How can an antibody hold a patch made largely of loops and strands, where exposed backbone, aromatic rings and charges of both signs lie close together? Polar groups that give up water need new partners, while the rings need nonpolar cover. The target posing this problem is a MaoC-like domain-containing protein from Chloroflexota. All structures and binding effects described here are computed, not measured.

Target sequence: MPVISKEIKQKNLNAYAKASGDDNPLHLDPEFAAKTQFGGIIAHGMLTLAFVSEMMAAAHGRDWLESGGLRVRFKGAAYVGDRVDVWGNLAKEDGLSRNYSVGVRNSTSGQELITGTAGLDIKQG

Starting antibody Fv: VH: QVQLQQSGAELVRAGSSVKMSCKASGYNLRGSVINWVKQRPGQGLEWIGYINLNNGFTSYNEKFKGKTTLTVDRSSSTAYMQLRSLTSEDAAVYFCARSSASPGNGGLGPFDSWGQGTTLTVSS VL: DIQMTQTTSSLSASLGDRVTISCRASQDIDERLNWYQQKPDGTVKLLIYYADDLYSGVPSRFSGSGSGTDYSLTISNLEHEDIATYFCQQFYSPPSTFGGGTKLEIK

Predicted starting complex, target first:
Amino acid sequence: MPVISKEIKQKNLNAYAKASGDDNPLHLDPEFAAKTQFGGIIAHGMLTLAFVSEMMAAAHGRDWLESGGLRVRFKGAAYVGDRVDVWGNLAKEDGLSRNYSVGVRNSTSGQELITGTAGLDIKQG
Amino acid sequence: QVQLQQSGAELVRAGSSVKMSCKASGYNLRGSVINWVKQRPGQGLEWIGYINLNNGFTSYNEKFKGKTTLTVDRSSSTAYMQLRSLTSEDAAVYFCARSSASPGNGGLGPFDSWGQGTTLTVSS
Amino acid sequence: DIQMTQTTSSLSASLGDRVTISCRASQDIDERLNWYQQKPDGTVKLLIYYADDLYSGVPSRFSGSGSGTDYSLTISNLEHEDIATYFCQQFYSPPSTFGGGTKLEIK
């Protein structure tokens, strides 16, 4: 699987918020975030999930874009400054069907952020 | 890796109060939440509540709100639990346990590091 | 509050055996379930989280399964160090609650 490793930076959260419309102050406002149960700004969950899709697209290209699907759980948070690593392993191969075990690990904290499965169909030709 | 060191055993008179501590150490304590758990023989384990080690945010089991106060000293990365108006029902081993603040589930998560426990004995 | 039930309070097995410890929730907890090991000296360790995820450093002979209301912990190839009491815990909603524990002894 392709190697995807990202540092969580405020500029990327700001850009994601503008693009997605998810402007929750938990991701943007340090004074607001400091008073929550998190105690600081955390990345959008959907941004970190997008890194799994990035890995799958790099591995399978158009097949991922045309037939790909994700089923995941959000298990933790990534703070600004944390490094996150995307992982994936082929779990089942049945004809043209491929199913991967996938996730995102916060390598700074040692926690899993996302775990789940990614499925797609490979096209012959 | 986070390690938790709890204060020593306590023998305290009924009707008084006790304050016990849980000192966290290790790299990257950001987002650490200290949970407290009561264990009596025959009663199993009961979750008391948690406190965020960095900002003092608390969540309590309603059963324990009138009994307990959770506080934190951020400079020493130490969480405290005070039990008041002690009775024989409060005699137990009390654990602190670390989790990470997580979205959903009321802030709950797996307890991935546990202190050694503090034994509280209540005398009449 | 969500009640967690471990109907078997104690278990006796031989070295090398495979045992399964059950845990039932009073409602669907959507796999928000952890398993903990408490050794005879009182020390507690996380084994399994989110029903089936093995915690880092835990031997692969431990595994978890289940969904909805019914969950189990399986220990294969029992070793002497597995003498302990095993607790399940739901973290679906506050207050977090534990099962009553299952004490495992090696005969």

HC and LC mark the antibody's heavy and light chains, each numbered sequentially.

## Design 1

Q: What does HC N28G do?

A: Predicted binding is essentially unchanged. In CDR-H1, Asn28 hydrogen-bonds to the backbone of target Thr108, whereas glycine only grazes Thr108 and Ser109. That bond appears dispensable, and the starting antibody remains the current lead.

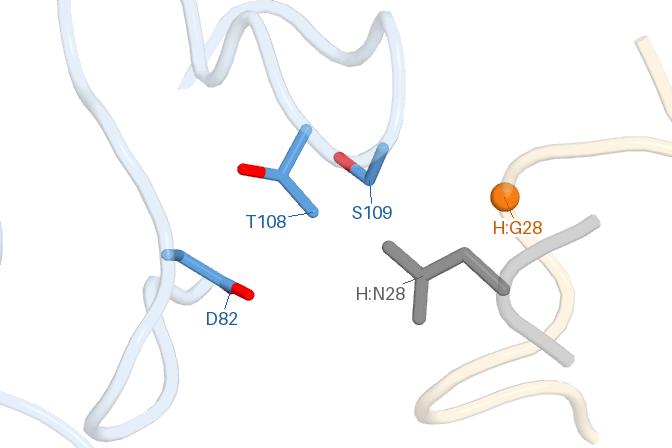
HC N28G beside target Asp82, Thr108 and Ser109, with the old side chain gray, the new one orange and target residues blue. Dashes in these pictures mark polar contacts in a single prediction; only those that persist from model to model count as bonds in the text.

## Design 2

Q: How does HC S100R + G107R fare?

A: The modelled interaction holds level, so neither CDR-H3 mutation is kept. Ser100 hydrogen-bonds to target Gln111; arginine instead lies against it and bonds to the Ser109 backbone. HC Arg107, like glycine, hardly reaches target Gln37. HC Tyr50 and Ala101 gain contacts with Gln37 while HC Asn28 loses its bond, so gains and losses may cancel.

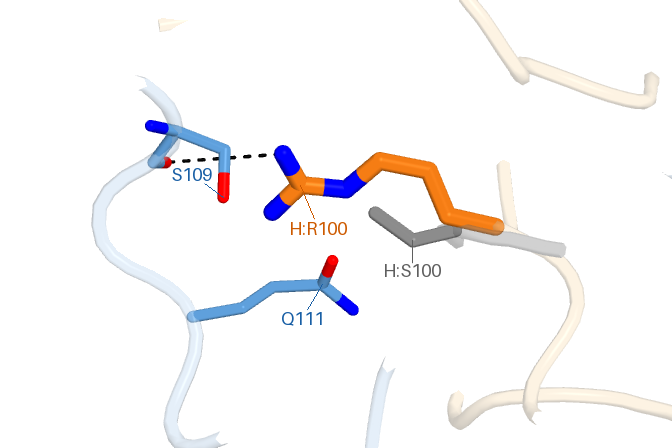
HC S100R with target Ser109 and Gln111.

## Design 3

Q: What follows from HC A101Q + S102R?

A: The pair is predicted to diminish binding sharply and is discarded. In the current lead, CDR-H3 Ala101 rests on target Phe38, and the Ser102 backbone hydrogen-bonds to target Gln37. The variant has no reliable pose. Longer polar side chains may crowd this spot, but neither mutation can be singled out.

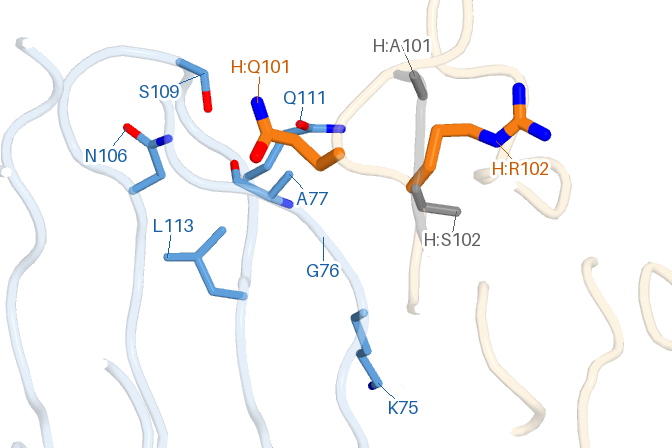
HC A101Q + S102R laid onto the earlier pose, near target Lys75, Gly76, Ala77 and Gln111.

## Design 4

Q: What about HC N55Y + P103F?

A: The modelled interaction gets much weaker, and the current lead stands. CDR-H2 Asn55 normally bonds to the backbone of target Ala34 and Thr36, while CDR-H3 Pro103 sits against target Phe38. The variant cannot be placed with confidence. Losing the amide, adding bulk or freeing the proline-constrained loop could each contribute.

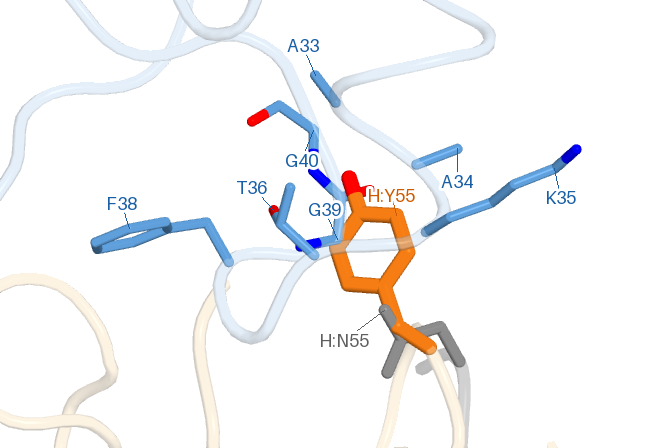
HC N55Y laid onto the earlier pose, near target Ala34, Lys35 and Thr36.

## Design 5

Q: What is the effect of HC N28T + V33F?

A: These CDR-H1 mutations are predicted to boost binding, and both enter the current lead. Thr28 trades the bond to target Thr108 for packing against Ser109. Val33 has no lasting contact, but phenylalanine reaches target Gln37. The added packing plausibly outweighs HC Pro103 leaving target Phe38, though the credit cannot be divided.

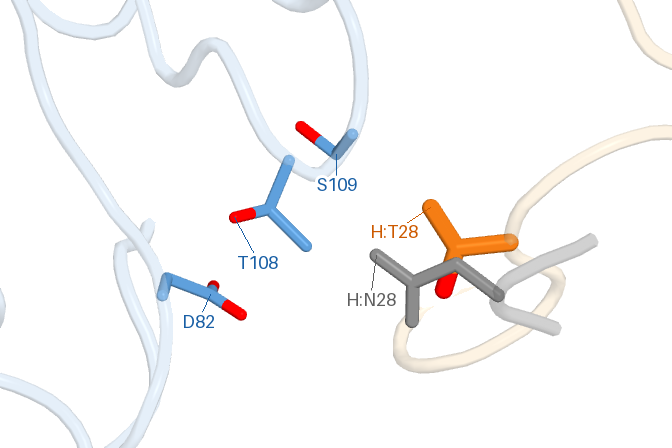
HC N28T with target Asp82, Thr108 and Ser109.

## Design 6

Q: How does HC P103M + LC Y49R compare?

A: Predicted binding stays about the same, and the pair is dropped. HC Pro103 now rests on target Gly76; methionine instead meets Ala77 and makes a backbone-to-backbone bond with Lys75. LC framework position 49 barely reaches the target with either side chain. LC Arg32 gains a bond to the target Phe74 backbone, but HC Thr28 loses its packing, and LC Asp52 and Asp53 lose salt bridges to target Arg73 and Lys75. These changes may offset each other.

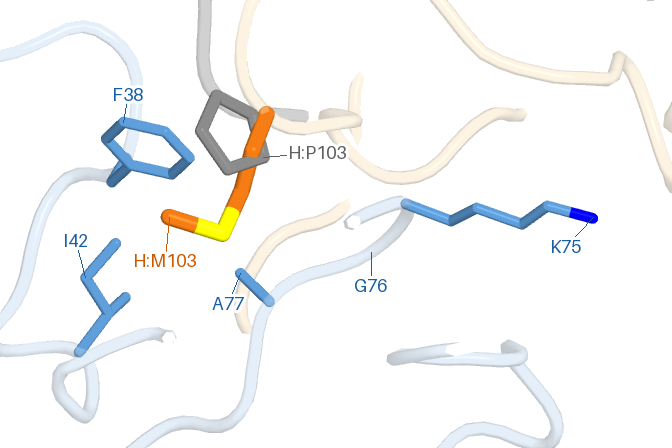
HC P103M with target Phe38, Lys75, Gly76 and Ala77.

## Design 7

Q: What happens with HC S100F?

A: The modelled interaction gets stronger, and Phe100 joins the current lead. Serine by now only brushes target Gln111, whereas the ring lies against both Ser109 and Gln111. HC Pro103 also regains target Phe38. A flat ring can cover polar side chains, which probably helps here.

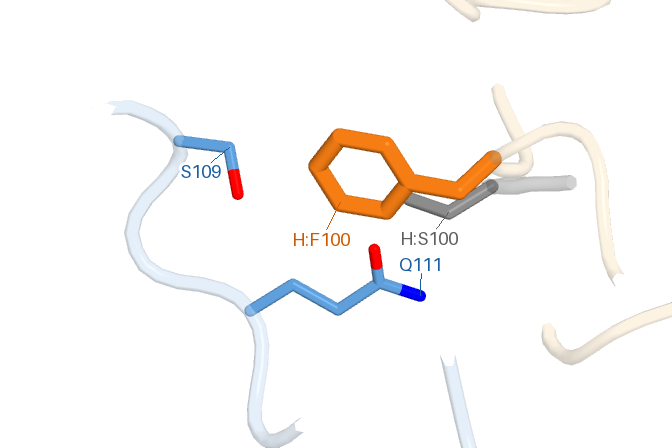
HC S100F with target Ser109 and Gln111.

## Design 8

Q: Where does HC T28I + P103A leave the antibody?

A: It is predicted to diminish binding and is not kept. Ile28 loses threonine's contact with target Ser109, although HC Leu29 takes it up. Ala103 bonds backbone to backbone with target Lys75 but gives up proline's packing on Phe38 and Gly76. Lost packing or loop stiffness may matter, though either mutation could be responsible.

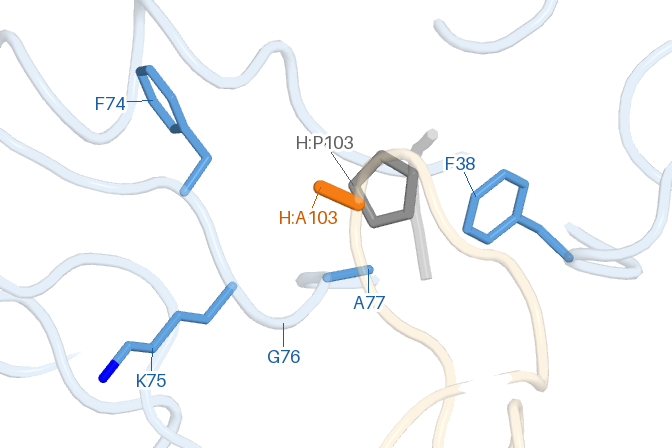
HC P103A with target Phe38, Lys75 and Gly76.

## Design 9

Q: What comes of HC F57Y + A101I?

A: The modelled interaction is about as strong as before, so the current lead stays. In CDR-H2, Tyr57 covers target Thr36 and Gln37 just as phenylalanine does. Ile101 keeps alanine's contact with target Phe38 and adds Gln37, while HC Ser102 gains a bond to the target Lys75 backbone. The extra contacts bring no evident benefit.

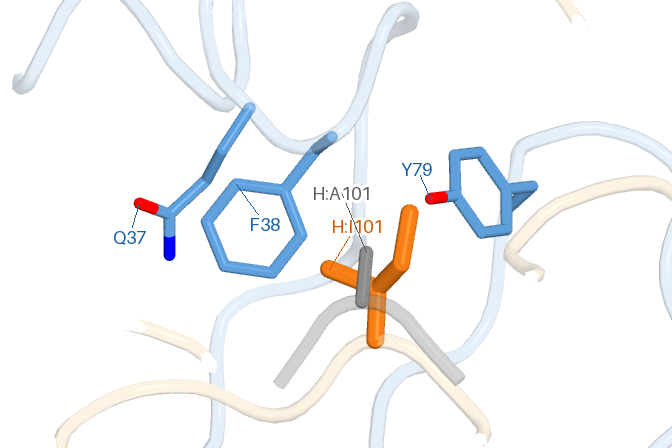
HC A101I with target Gln37, Phe38 and Tyr79.

## Design 10

Q: What does HC F100I change?

A: It is predicted to diminish binding greatly, so Phe100 stays. Isoleucine still meets target Gln111 but loses Ser109, while LC Tyr50 gains a bond to the target Phe74 backbone. These shifts hardly explain so large a drop, since serine works here with little contact. Isoleucine's branching near the backbone may suit the loop poorly.

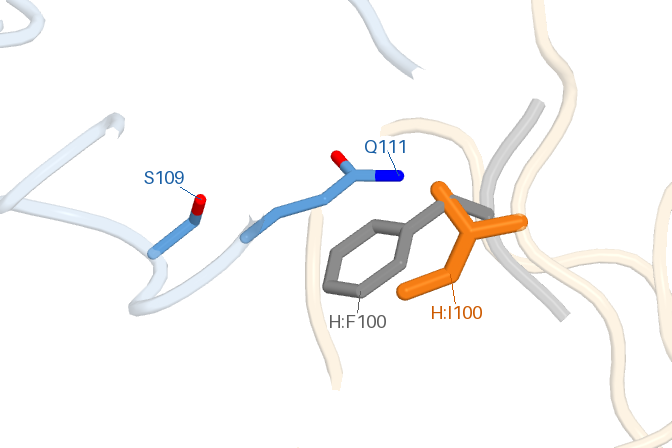
HC F100I with target Ser109 and Gln111.

## Design 11

Q: How does HC Y50S turn out?

A: The modelled interaction gets weaker, and tyrosine is retained. This CDR-H2 residue only skims target Gln37, and serine makes no lasting contact. So faint a contact explains little; the ring may instead support neighbouring antibody side chains.

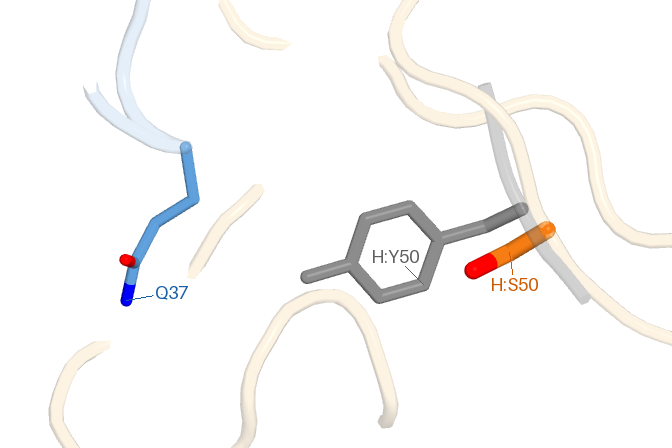
HC Y50S with target Gln37.

## Design 12

Q: Does HC N54L matter?

A: Predicted binding hardly moves, and the mutation is left behind. Neither side chain at this CDR-H2 position steadily touches the target, so the added hydrophobic surface presumably has nothing to cover.

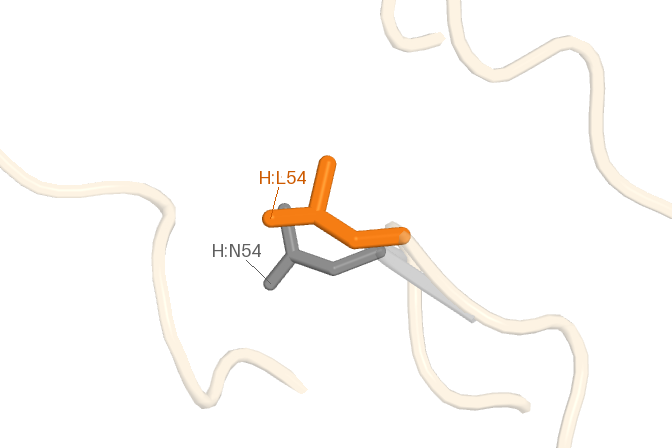
HC N54L, with no target residue close enough to draw.

## Design 13

Q: What results from LC Y49N + P94L?

A: The pair is predicted to boost binding and passes into the current lead. Tyr49 grazes target Glu112, and asparagine grazes Lys75. In CDR-L3, neither Pro94 nor Leu94 holds a target contact. HC Ser102 gains a bond to the target Lys75 backbone, but that also appears in design 9 without benefit. The contacts leave this gain unexplained.

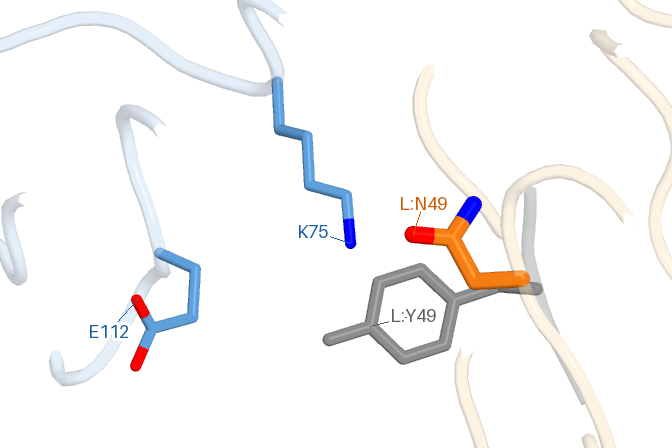
LC Y49N with target Lys75 and Glu112.

## Design 14

Q: What does HC L29F bring?

A: The modelled interaction is little changed, and the current lead stands. Neither side chain at this CDR-H1 position keeps contact with the target. Neighbouring HC Arg30 loses its bond to the target Val80 backbone, apparently at little cost.

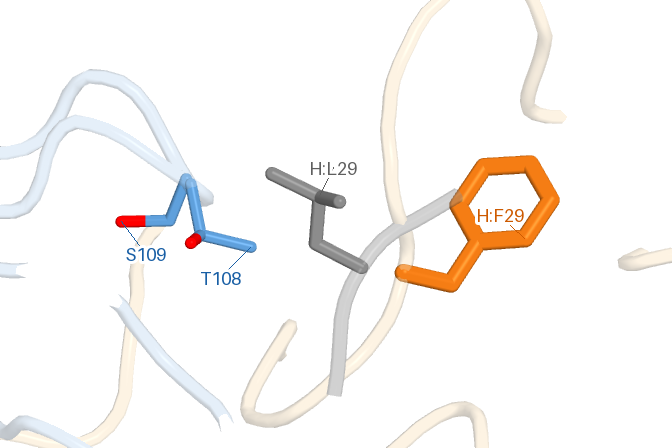
HC L29F near target Thr108 and Ser109.

## What the target wants

Design 13 is the best overall, carrying HC N28T + V33F + S100F and LC Y49N + P94L. Its predicted binding is far stronger than the starting antibody's, and its interface is modelled with confidence.

Final sequence: VH: QVQLQQSGAELVRAGSSVKMSCKASGYTLRGSFINWVKQRPGQGLEWIGYINLNNGFTSYNEKFKGKTTLTVDRSSSTAYMQLRSLTSEDAAVYFCARSFASPGNGGLGPFDSWGQGTTLTVSS VL: DIQMTQTTSSLSASLGDRVTISCRASQDIDERLNWYQQKPDGTVKLLINYADDLYSGVPSRFSGSGSGTDYSLTISNLEHEDIATYFCQQFYSLPSTFGGGTKLEIK

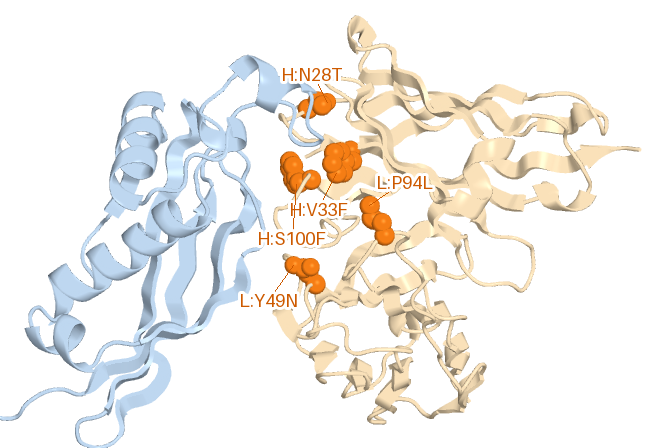
The whole final complex, with the target pale blue, the antibody pale orange and side chains that differ from the start as orange spheres.

The predictions favor aromatic cover for the target's glutamines and their surroundings: HC Phe100 on Gln111, HC Phe33 on Gln37, and HC Phe57 on Thr36 and Gln37. Of these, only Phe100 is tested alone. In CDR-H3, nonpolar Ala101 meets target Phe38, Pro103 meets Gly76, and small, polar Ser102 bonds to the Lys75 backbone. The amides of HC Asn52 and Asn55 satisfy the target backbone at Ala34, Thr36 and Gln37.

The modelled interface also pairs opposite charges, although these positions are never mutated. HC Arg30 bridges to target Asp82 and lies against Tyr79. LC Glu31, Asp52 and Asp53 engage target Arg73, with Asp53 also reaching Lys75 and LC Tyr50 resting against both.

The predictions argue against isoleucine at HC 100 and serine at HC 50. They also disfavor HC A101Q + S102R, N55Y + P103F and T28I + P103A as pairs, while bulkier hydrophobic side chains at HC 29 and 54, which make no steady target contact, offer no expected gain.